# Fitting a nanobody to a STAS domain

The nanobody covered a largely polar surface on a STAS domain-containing protein from Actinomycetota. This patch ran from β-strands bearing charged side chains, across neighbouring loops, to the start of a helix.

Target sequence: MSLRVSTQEIGRHLVLAFDGALDLSSLPRFSDALTKHLRPSMSAVLDLDGITVLDDAAVGILLGVAARRRDAGDPLAVVCTNPDIIDRLRRMGVGAGVPIVSSVLDIASP

Starting nanobody: DVQLQASGGGSVQAGGSLRLSCVASQNIYGANSMGWYRQVPGSQRERVALIADDTPNYAGSVEGRFTISRDNAKNSIYLQMNNLKPEDSAVYYCRARWELPYWGQGTQVTVSS

The predicted pose of the binder on its target:
């Protein structure tokens, strides 16, 4: 399974979109994309709506990034509309302080 | 530029079936992911089914009842919906993402008890 990463600027937001599986084999790619693209003093959106698998380790990485950005005062949001994934993210603590929204398109007019 | 046209909605009784179609204006072979979403007025959009890298994923509420598929020759993706329930009533949207996501217009599905 491969993980595809794409980036886009929509208004004042950097959007990092992920498609495919977030599992043990793709963790380095996930972590590398976050490290390479997330900048201080910039609003960021992680679009997880294209993922088919989400390992607990990937959520752990996300939690670490969220905590660092919270401490720095840099806004971070997650896009996801899969109810099962949303539930798991919230149970693991992502939804606290990191909004989970339904679409990146709600930010940028079509 | 890219356009997606969703169709196939309608009214059915509980337990019935419908097949939704979504035709793209460009080759879907290279899309990173393709999926079906639904929305009830006043609620957030919910992902129902997704294909990425030929692997499907379904919301738990529809697993075993819905099947996503694609036909690259027709630039189309489909959602076969079986054993429909009143809670499946919604406007259904298709989406495909290459680098950017593109959305189809909605098609209404209404399931009466």
């Amino acid at each position: 399974m491969s993980l595809r990463v794409s980036t886009q600027e929509i208004g004042r937001h950097l959007v990092l979109a992920f498609d495919g599986a977030l599992d043990l084999s793709s963790l380095p790619r996930f972590s590398d994309a976050l490290t390479k693209h997330l900048r201080p003093s910039m609003s960021a959106v992680l679009d997880l709506d294209g993922i088919t698998v989400l390992d607990d380790a990937a959520v752990g990485i996300l939690l670490g990034v969220a905590a660092r950005r919270r401490d720095a005062g840099d806004p971070l949001a997650v896009v996801c509309t899969n109810p099962d994934i949303i539930d798991r993210l919230r149970r693991m603590g992502v939804g606290a302080g990191v909004p989970i929204v339904s679409s990146v398109l709600d930010i940028a007019s079509p | 530029d890219v356009q997606l046209q969703a169709s196939g909605g309608g009214s059915v009784q509980a337990g019935g079936s419908l097949r939704l179609s979504c035709v793209a204006s460009q080759n879907i072979y290279g899309a990173n992911s393709m999926g079906w979403y639904r929305q009830v007025p006043g609620s957030q959009r919910e992902r129902v089914a997704l294909i990425a890298d030929d692997t499907p994923n379904y919301a738990g509420s529809v697993e075993g009842r819905f099947t996503i598929s694609r036909d690259n020759a027709k630039n189309s993706i489909y959602l076969q919906m079986n054993n429909l329930k009143p809670e499946d009533s919604a406007v259904y949207y298709c989406r495909a993402r290459w680098e950017l996501p593109y959305w189809g217009q909605g098609t209404q599905v209404t399931v009466s008890s």

Every structure and ranking here came from computation, and no affinity was measured. Residues are numbered sequentially along each chain, without an antibody numbering scheme.

On the strands, target Asp19 and Asp47 formed salt bridges with binder Arg97, while binder Asn32 and Ser33 also met Asp19. The target loop from Asp49 to Thr52 engaged binder Tyr37, Arg47, Leu50 and Asn57. Each candidate mutated the incumbent, the best nanobody so far, in its complementarity-determining regions (CDRs).

## 1. Positions 50, 53, 59 and 100

Leucine 50 to phenylalanine, aspartate 53 to tyrosine and alanine 59 to arginine in CDR2, with leucine 100 to threonine in CDR3, ranked lower. The original residues had touched target Gly50 and Thr52, hydrogen-bonded to Ser2, grazed Asp84 and contacted Gln8, respectively. The candidate could not be placed reliably, and no single mutation could be blamed.

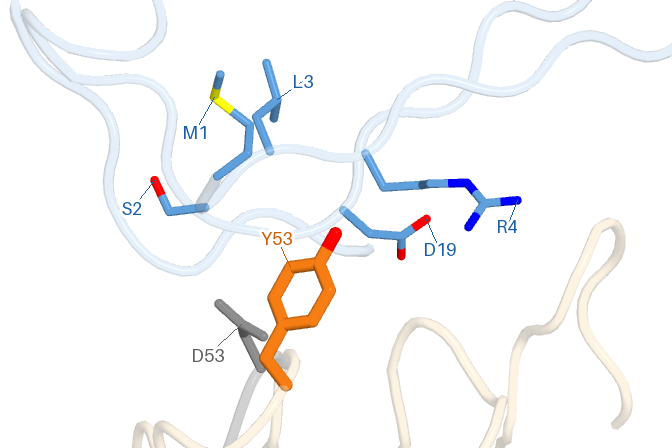
Aspartate 53 to tyrosine near target Met1, Ser2 and Arg4, with the old side chain gray, the new one orange and target residues blue. Each close-up shows one of several predicted models, with close polar atoms joined by dashes; the text follows the consensus of the predictions, so the two can differ.

## 2. Positions 50, 59, 97 and 100

Leucine 50 to glutamine, alanine 59 to serine, arginine 97 to lysine and leucine 100 to isoleucine brought a large predicted loss. The binding arrangement became uncertain. Glutamine put a polar group where leucine had met the target loop, and lysine lacked the forked tip that had bridged target Asp19 and Asp47. Either could have contributed.

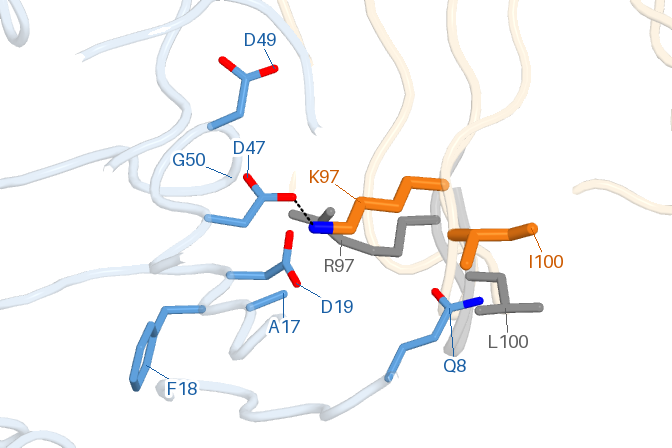
Arginine 97 to lysine and leucine 100 to isoleucine near target Gln8, Asp19 and Asp47.

## 3. Position 30

Glycine 30 to aspartate, in CDR1, left the ranking essentially level. Glycine had made no lasting contact, and aspartate only brushed target Arg4, while binder Thr55 lost touch with target Met1. The starting design remained the incumbent.

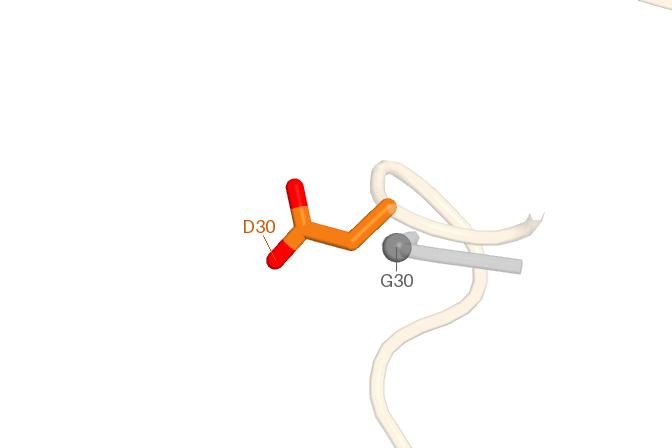
Glycine 30 to aspartate, with no target residue close enough to draw.

## 4. Position 97

With arginine 97 to threonine, predicted affinity fell steeply. This CDR3 arginine had rested against target Ala17 and paired with Asp19 and Asp47. No dependable complex emerged, but short, neutral threonine could not have replaced those salt bridges.

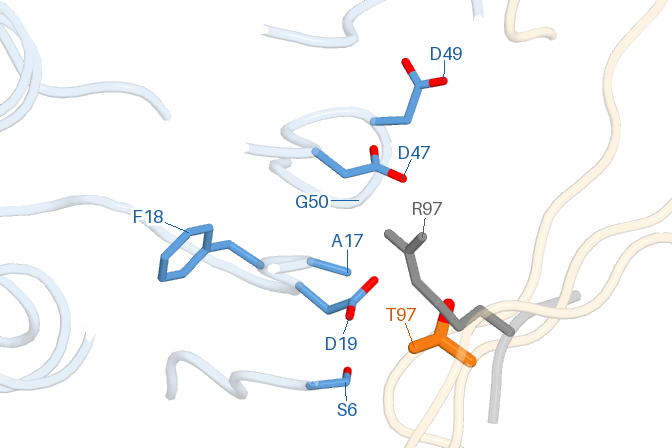
Arginine 97 to threonine near target Ala17, Asp19 and Asp47.

## 5. Position 50

Leucine 50 to methionine ranked far worse. Leucine had fitted against target Gly50 and Thr52, whereas methionine's contacts could not be established. Both residues are hydrophobic, so leucine's compact, branched shape probably mattered.

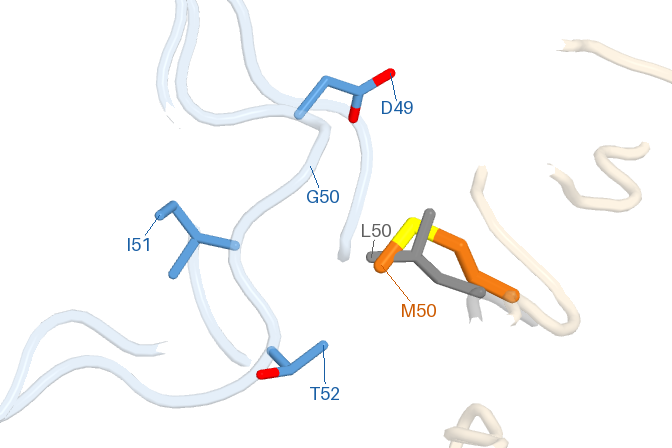
Leucine 50 to methionine beside target Gly50, Ile51 and Thr52.

## 6. Position 98

Tryptophan 98 to tyrosine, in CDR3, ranked higher and was carried forward. Neither ring contacted the target consistently. Elsewhere, binder Leu50 gained contact with target Ile51, while binder Asp53 and Thr55 lost their links to target Ser2 and Met1. The smaller ring may have let the nanobody settle differently.

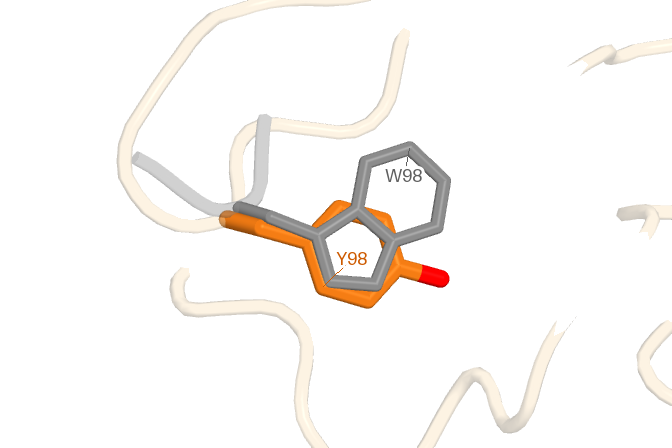
Tryptophan 98 to tyrosine, with no target residue within drawing range.

## 7. Position 97

Arginine 97 to threonine, now alongside Tyr98, was predicted to bind far more weakly. The salt bridges to target Asp19 and Asp47 again lost their positive partner, and the candidate's placement was unresolved. The neighbouring tyrosine had not made arginine dispensable.

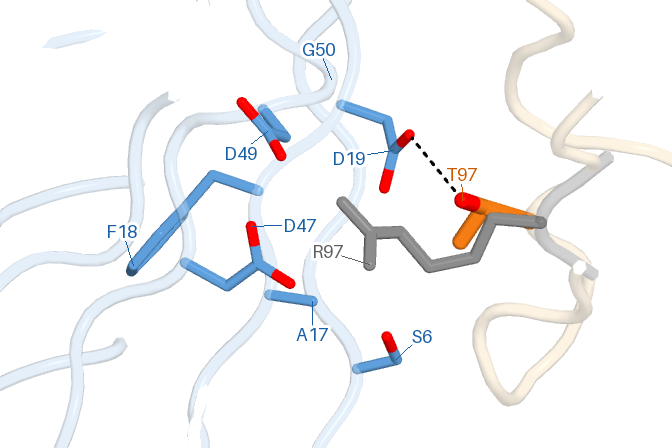
Arginine 97 to threonine in the Tyr98 design, near target Ala17, Asp19 and Asp47.

## 8. Positions 33, 50, 57 and 97

Serine 33 to threonine, leucine 50 to histidine, asparagine 57 to serine and arginine 97 to serine together ranked far lower. Spanning all three CDRs, they altered partners of target Asp19, Asp47, Thr52 and Asn82, and gave no trustworthy structure. Losing arginine may have sufficed, but the effects could not be separated.

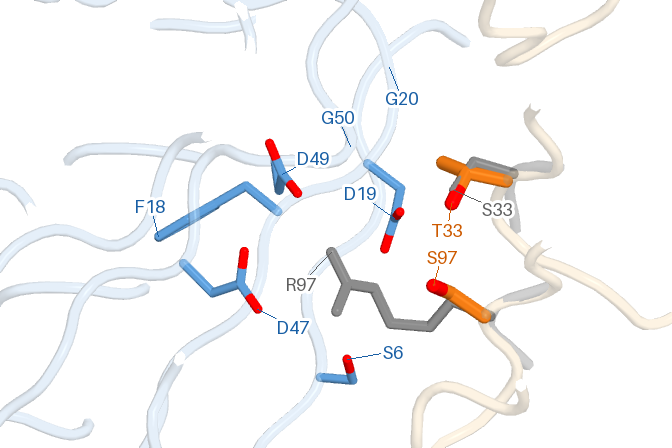
Arginine 97 to serine and serine 33 to threonine, overlaid on the incumbent's pose near target Asp19 and Asp47.

## 9. Position 57

Asparagine 57 to glutamine, in CDR2, caused a large predicted loss. Asparagine had hydrogen-bonded to target Asn82 and the backbone of Thr52. Glutamine's position was uncertain, but its extra methylene plausibly pushed the same amide group out of register.

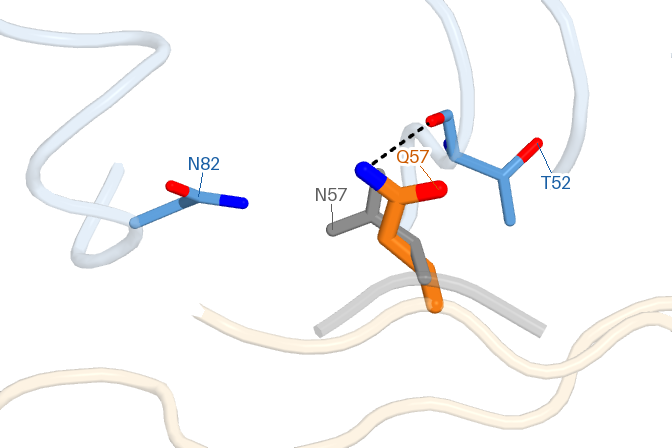
Asparagine 57 to glutamine near target Thr52 and Asn82.

## 10. Position 55

With threonine 55 to isoleucine, in CDR2, predicted affinity rose, and the mutation joined Tyr98 in the incumbent. Both side chains merely grazed target Thr52, so the contacts did not explain the advantage of the more hydrophobic residue.

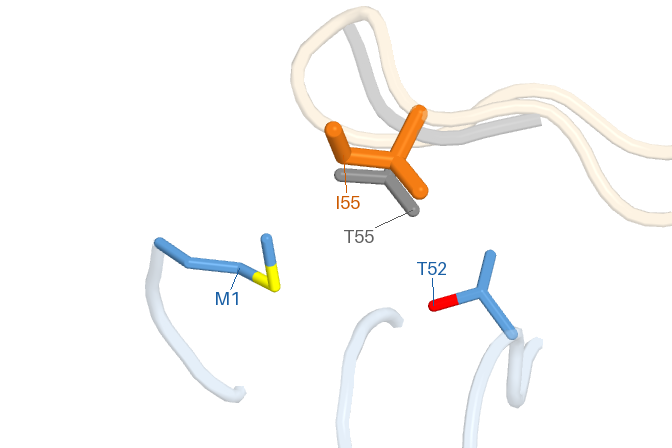
Threonine 55 to isoleucine near target Met1 and Thr52.

## 11. Position 32

Asparagine 32 to phenylalanine, in CDR1, ranked far lower. Asparagine had lain against target Arg4 and Asp19, and the mutant could not be positioned with confidence. In this background, a bulky nonpolar ring may have been hard to accommodate beside that charged pair.

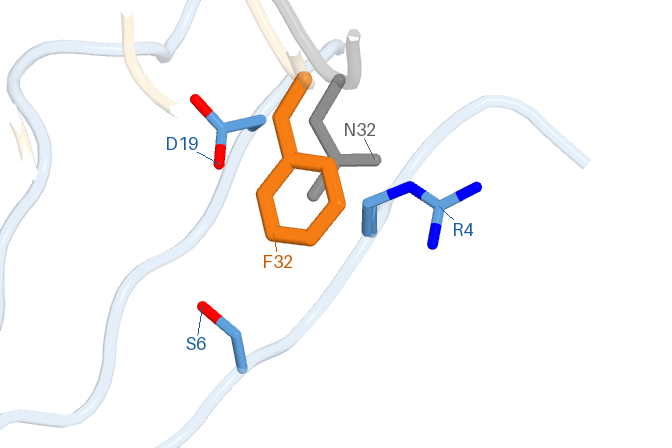
Asparagine 32 to phenylalanine near target Arg4, Ser6 and Asp19.

## 12. Position 31

Alanine 31 to serine, also in CDR1, was predicted to bind much more weakly. Alanine had skimmed target Arg4, and serine made no persistent contact. So small a difference did not account for the size of the loss.

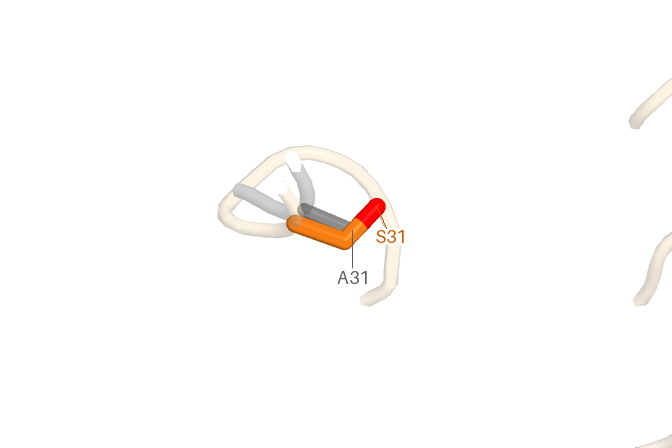
Alanine 31 to serine, with no target residue near enough to show.

## 13. Positions 32, 33, 50 and 55

Asparagine 32 to aspartate, serine 33 to threonine, leucine 50 to methionine and isoleucine 55 to alanine ranked far worse. The CDR1 pair had met target Asp19, and the CDR2 pair had faced Thr52. No reliable new contacts were obtained. Methionine had been costly alone, though its share here was unknown.

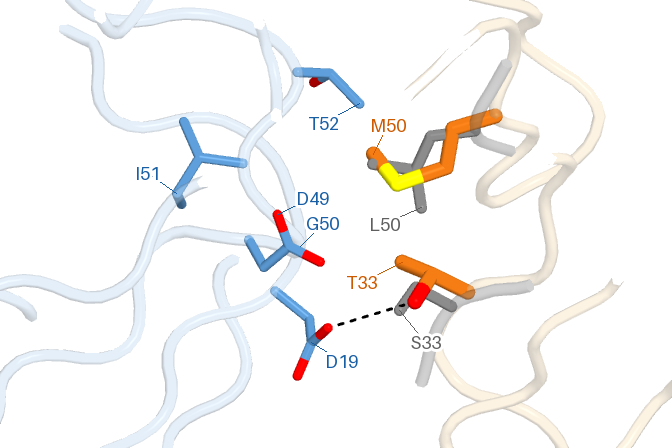
Leucine 50 to methionine and serine 33 to threonine near target Asp19, Gly50 and Thr52.

## 14. Position 32

Asparagine 32 to aspartate alone gave a predicted loss. Aspartate kept the contacts with target Arg4 and Asp19 and formed a salt bridge to Arg4. However, its charge sat close to the negative Asp19, and binder Asp53 lost its own bridge to Arg4. Those costs apparently outweighed the new ion pair.

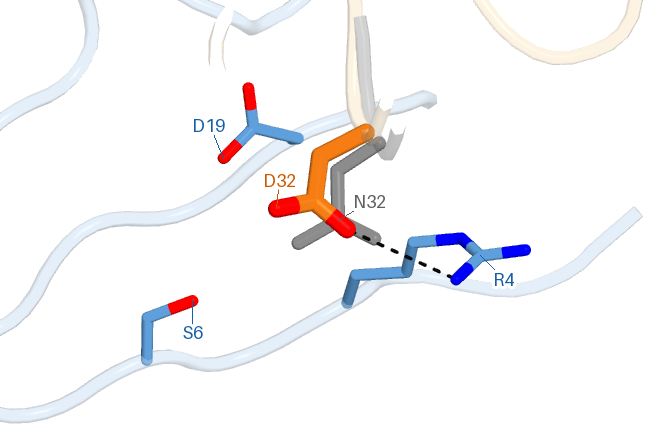
Asparagine 32 to aspartate near target Arg4, Ser6 and Asp19.

## 15. Position 56

Proline 56 to isoleucine, in CDR2, produced a large predicted gain and was kept. Neither residue held a contact with the target, but neighbouring Ile55 now settled against target Thr52. Removing proline's backbone constraint may have allowed the closer fit.

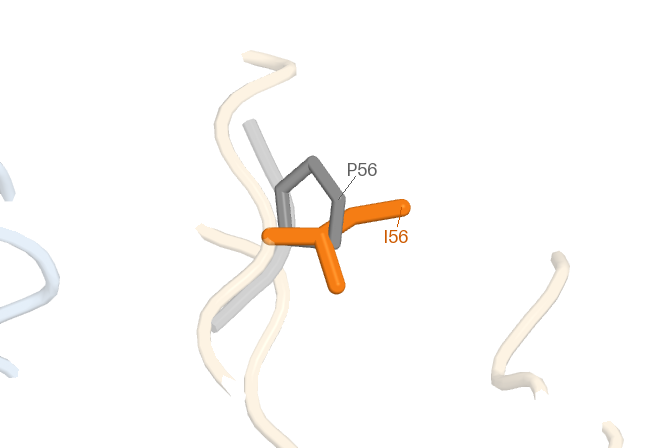
Proline 56 to isoleucine, with no target residue close enough to appear.

## 16. Positions 29, 32, 54 and 101

Tyrosine 29 to glutamate and asparagine 32 to phenylalanine in CDR1, aspartate 54 to glycine in CDR2 and proline 101 to leucine in CDR3 ranked better. All four entered the incumbent.

Positions 29 and 54 made no stable target contact before or after. Phe32 stayed against target Arg4 and Asp19 but lacked the hydrogen bond that asparagine had made to Arg4. Position 101 exchanged a glancing contact with target Gln8 for one with Asp47. Meanwhile, binder Arg95 gained a salt bridge to target Asp47 and contact with Asp49, a plausible source of the gain.

No single mutation could be credited. Phenylalanine had been costly in candidate 11, so its effect seemed to depend on the surrounding sequence.

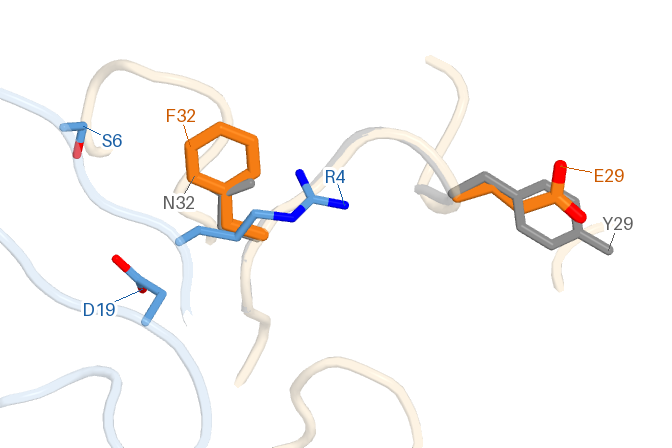
Asparagine 32 to phenylalanine and tyrosine 29 to glutamate, with target Arg4, Ser6 and Asp19.

## 17. Position 50

After leucine 50 to tryptophan, predicted affinity fell sharply. Leucine had nestled against target Gly50, Ile51 and Thr52. The mutant yielded no convincing complex, perhaps because the broad indole ring could not match that loop's contour.

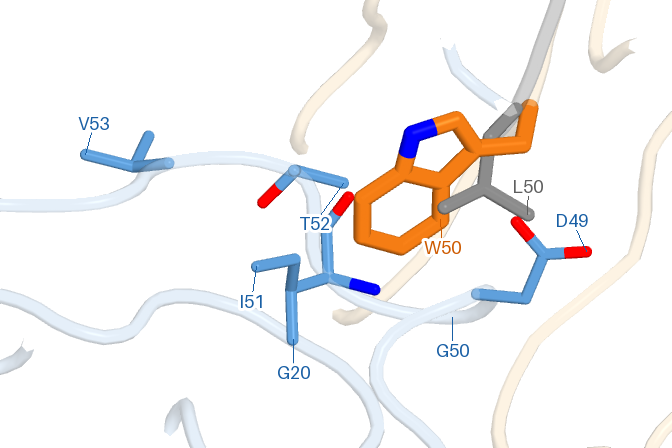
Leucine 50 to tryptophan, overlaid on the incumbent's pose near target Gly50, Ile51 and Thr52.

## 18. Position 32

Phenylalanine 32 to glutamate ranked far lower. The ring had leaned on target Arg4 and Asp19, while glutamate's contacts remained undetermined. Repulsion from Asp19 was a reasonable explanation, consistent with aspartate in candidate 14.

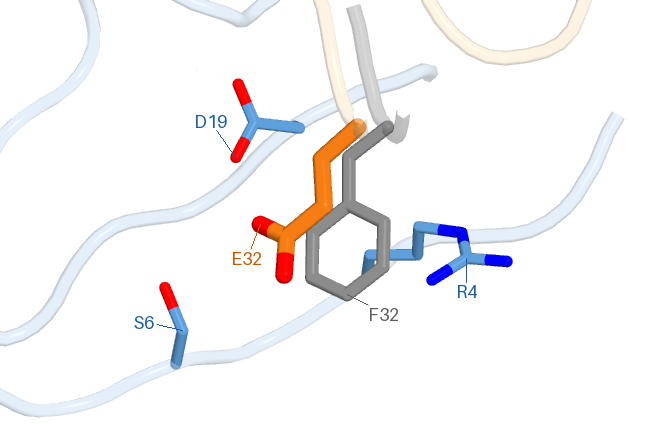
Phenylalanine 32 to glutamate near target Arg4, Ser6 and Asp19.

## What this target wanted from a binder

Candidate 16 was the best overall, with a confidently modelled interface, and was predicted to bind far more tightly than the starting nanobody. It carried Glu29, Phe32, Gly54, Ile55, Ile56, Tyr98 and Leu101.

Final nanobody: DVQLQASGGGSVQAGGSLRLSCVASQNIEGAFSMGWYRQVPGSQRERVALIADGIINYAGSVEGRFTISRDNAKNSIYLQMNNLKPEDSAVYYCRARYELLYWGQGTQVTVSS

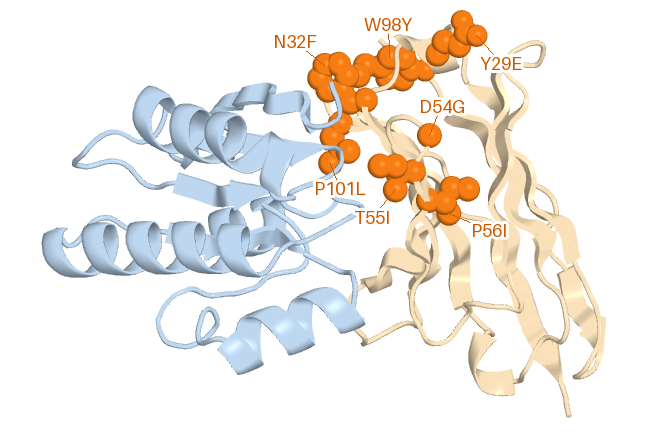
The final complex, with the target pale blue, the binder pale orange and side chains that differ from the start as orange spheres.

Over the strands, the predictions favored long, positive side chains: binder Arg97 bridging target Asp19 and Asp47, with Arg95 also reaching Asp47. Against the target loop, they favored branched, hydrophobic leucine at binder position 50 and the short amide of asparagine at 57. Binder Ser33 and framework Tyr37 and Arg47 supplied further hydrogen bonds, though none was tested alone. At the margins, tyrosine at 98 and isoleucine at 55 and 56 were preferred, possibly through indirect effects on fit.

The predictions argued against replacing binder Arg97, reshaping Leu50, lengthening Asn57 or putting serine at 31. Position 32 accepted asparagine or, in a suitable background, phenylalanine, but acidic residues there, beside target Asp19, were disfavored.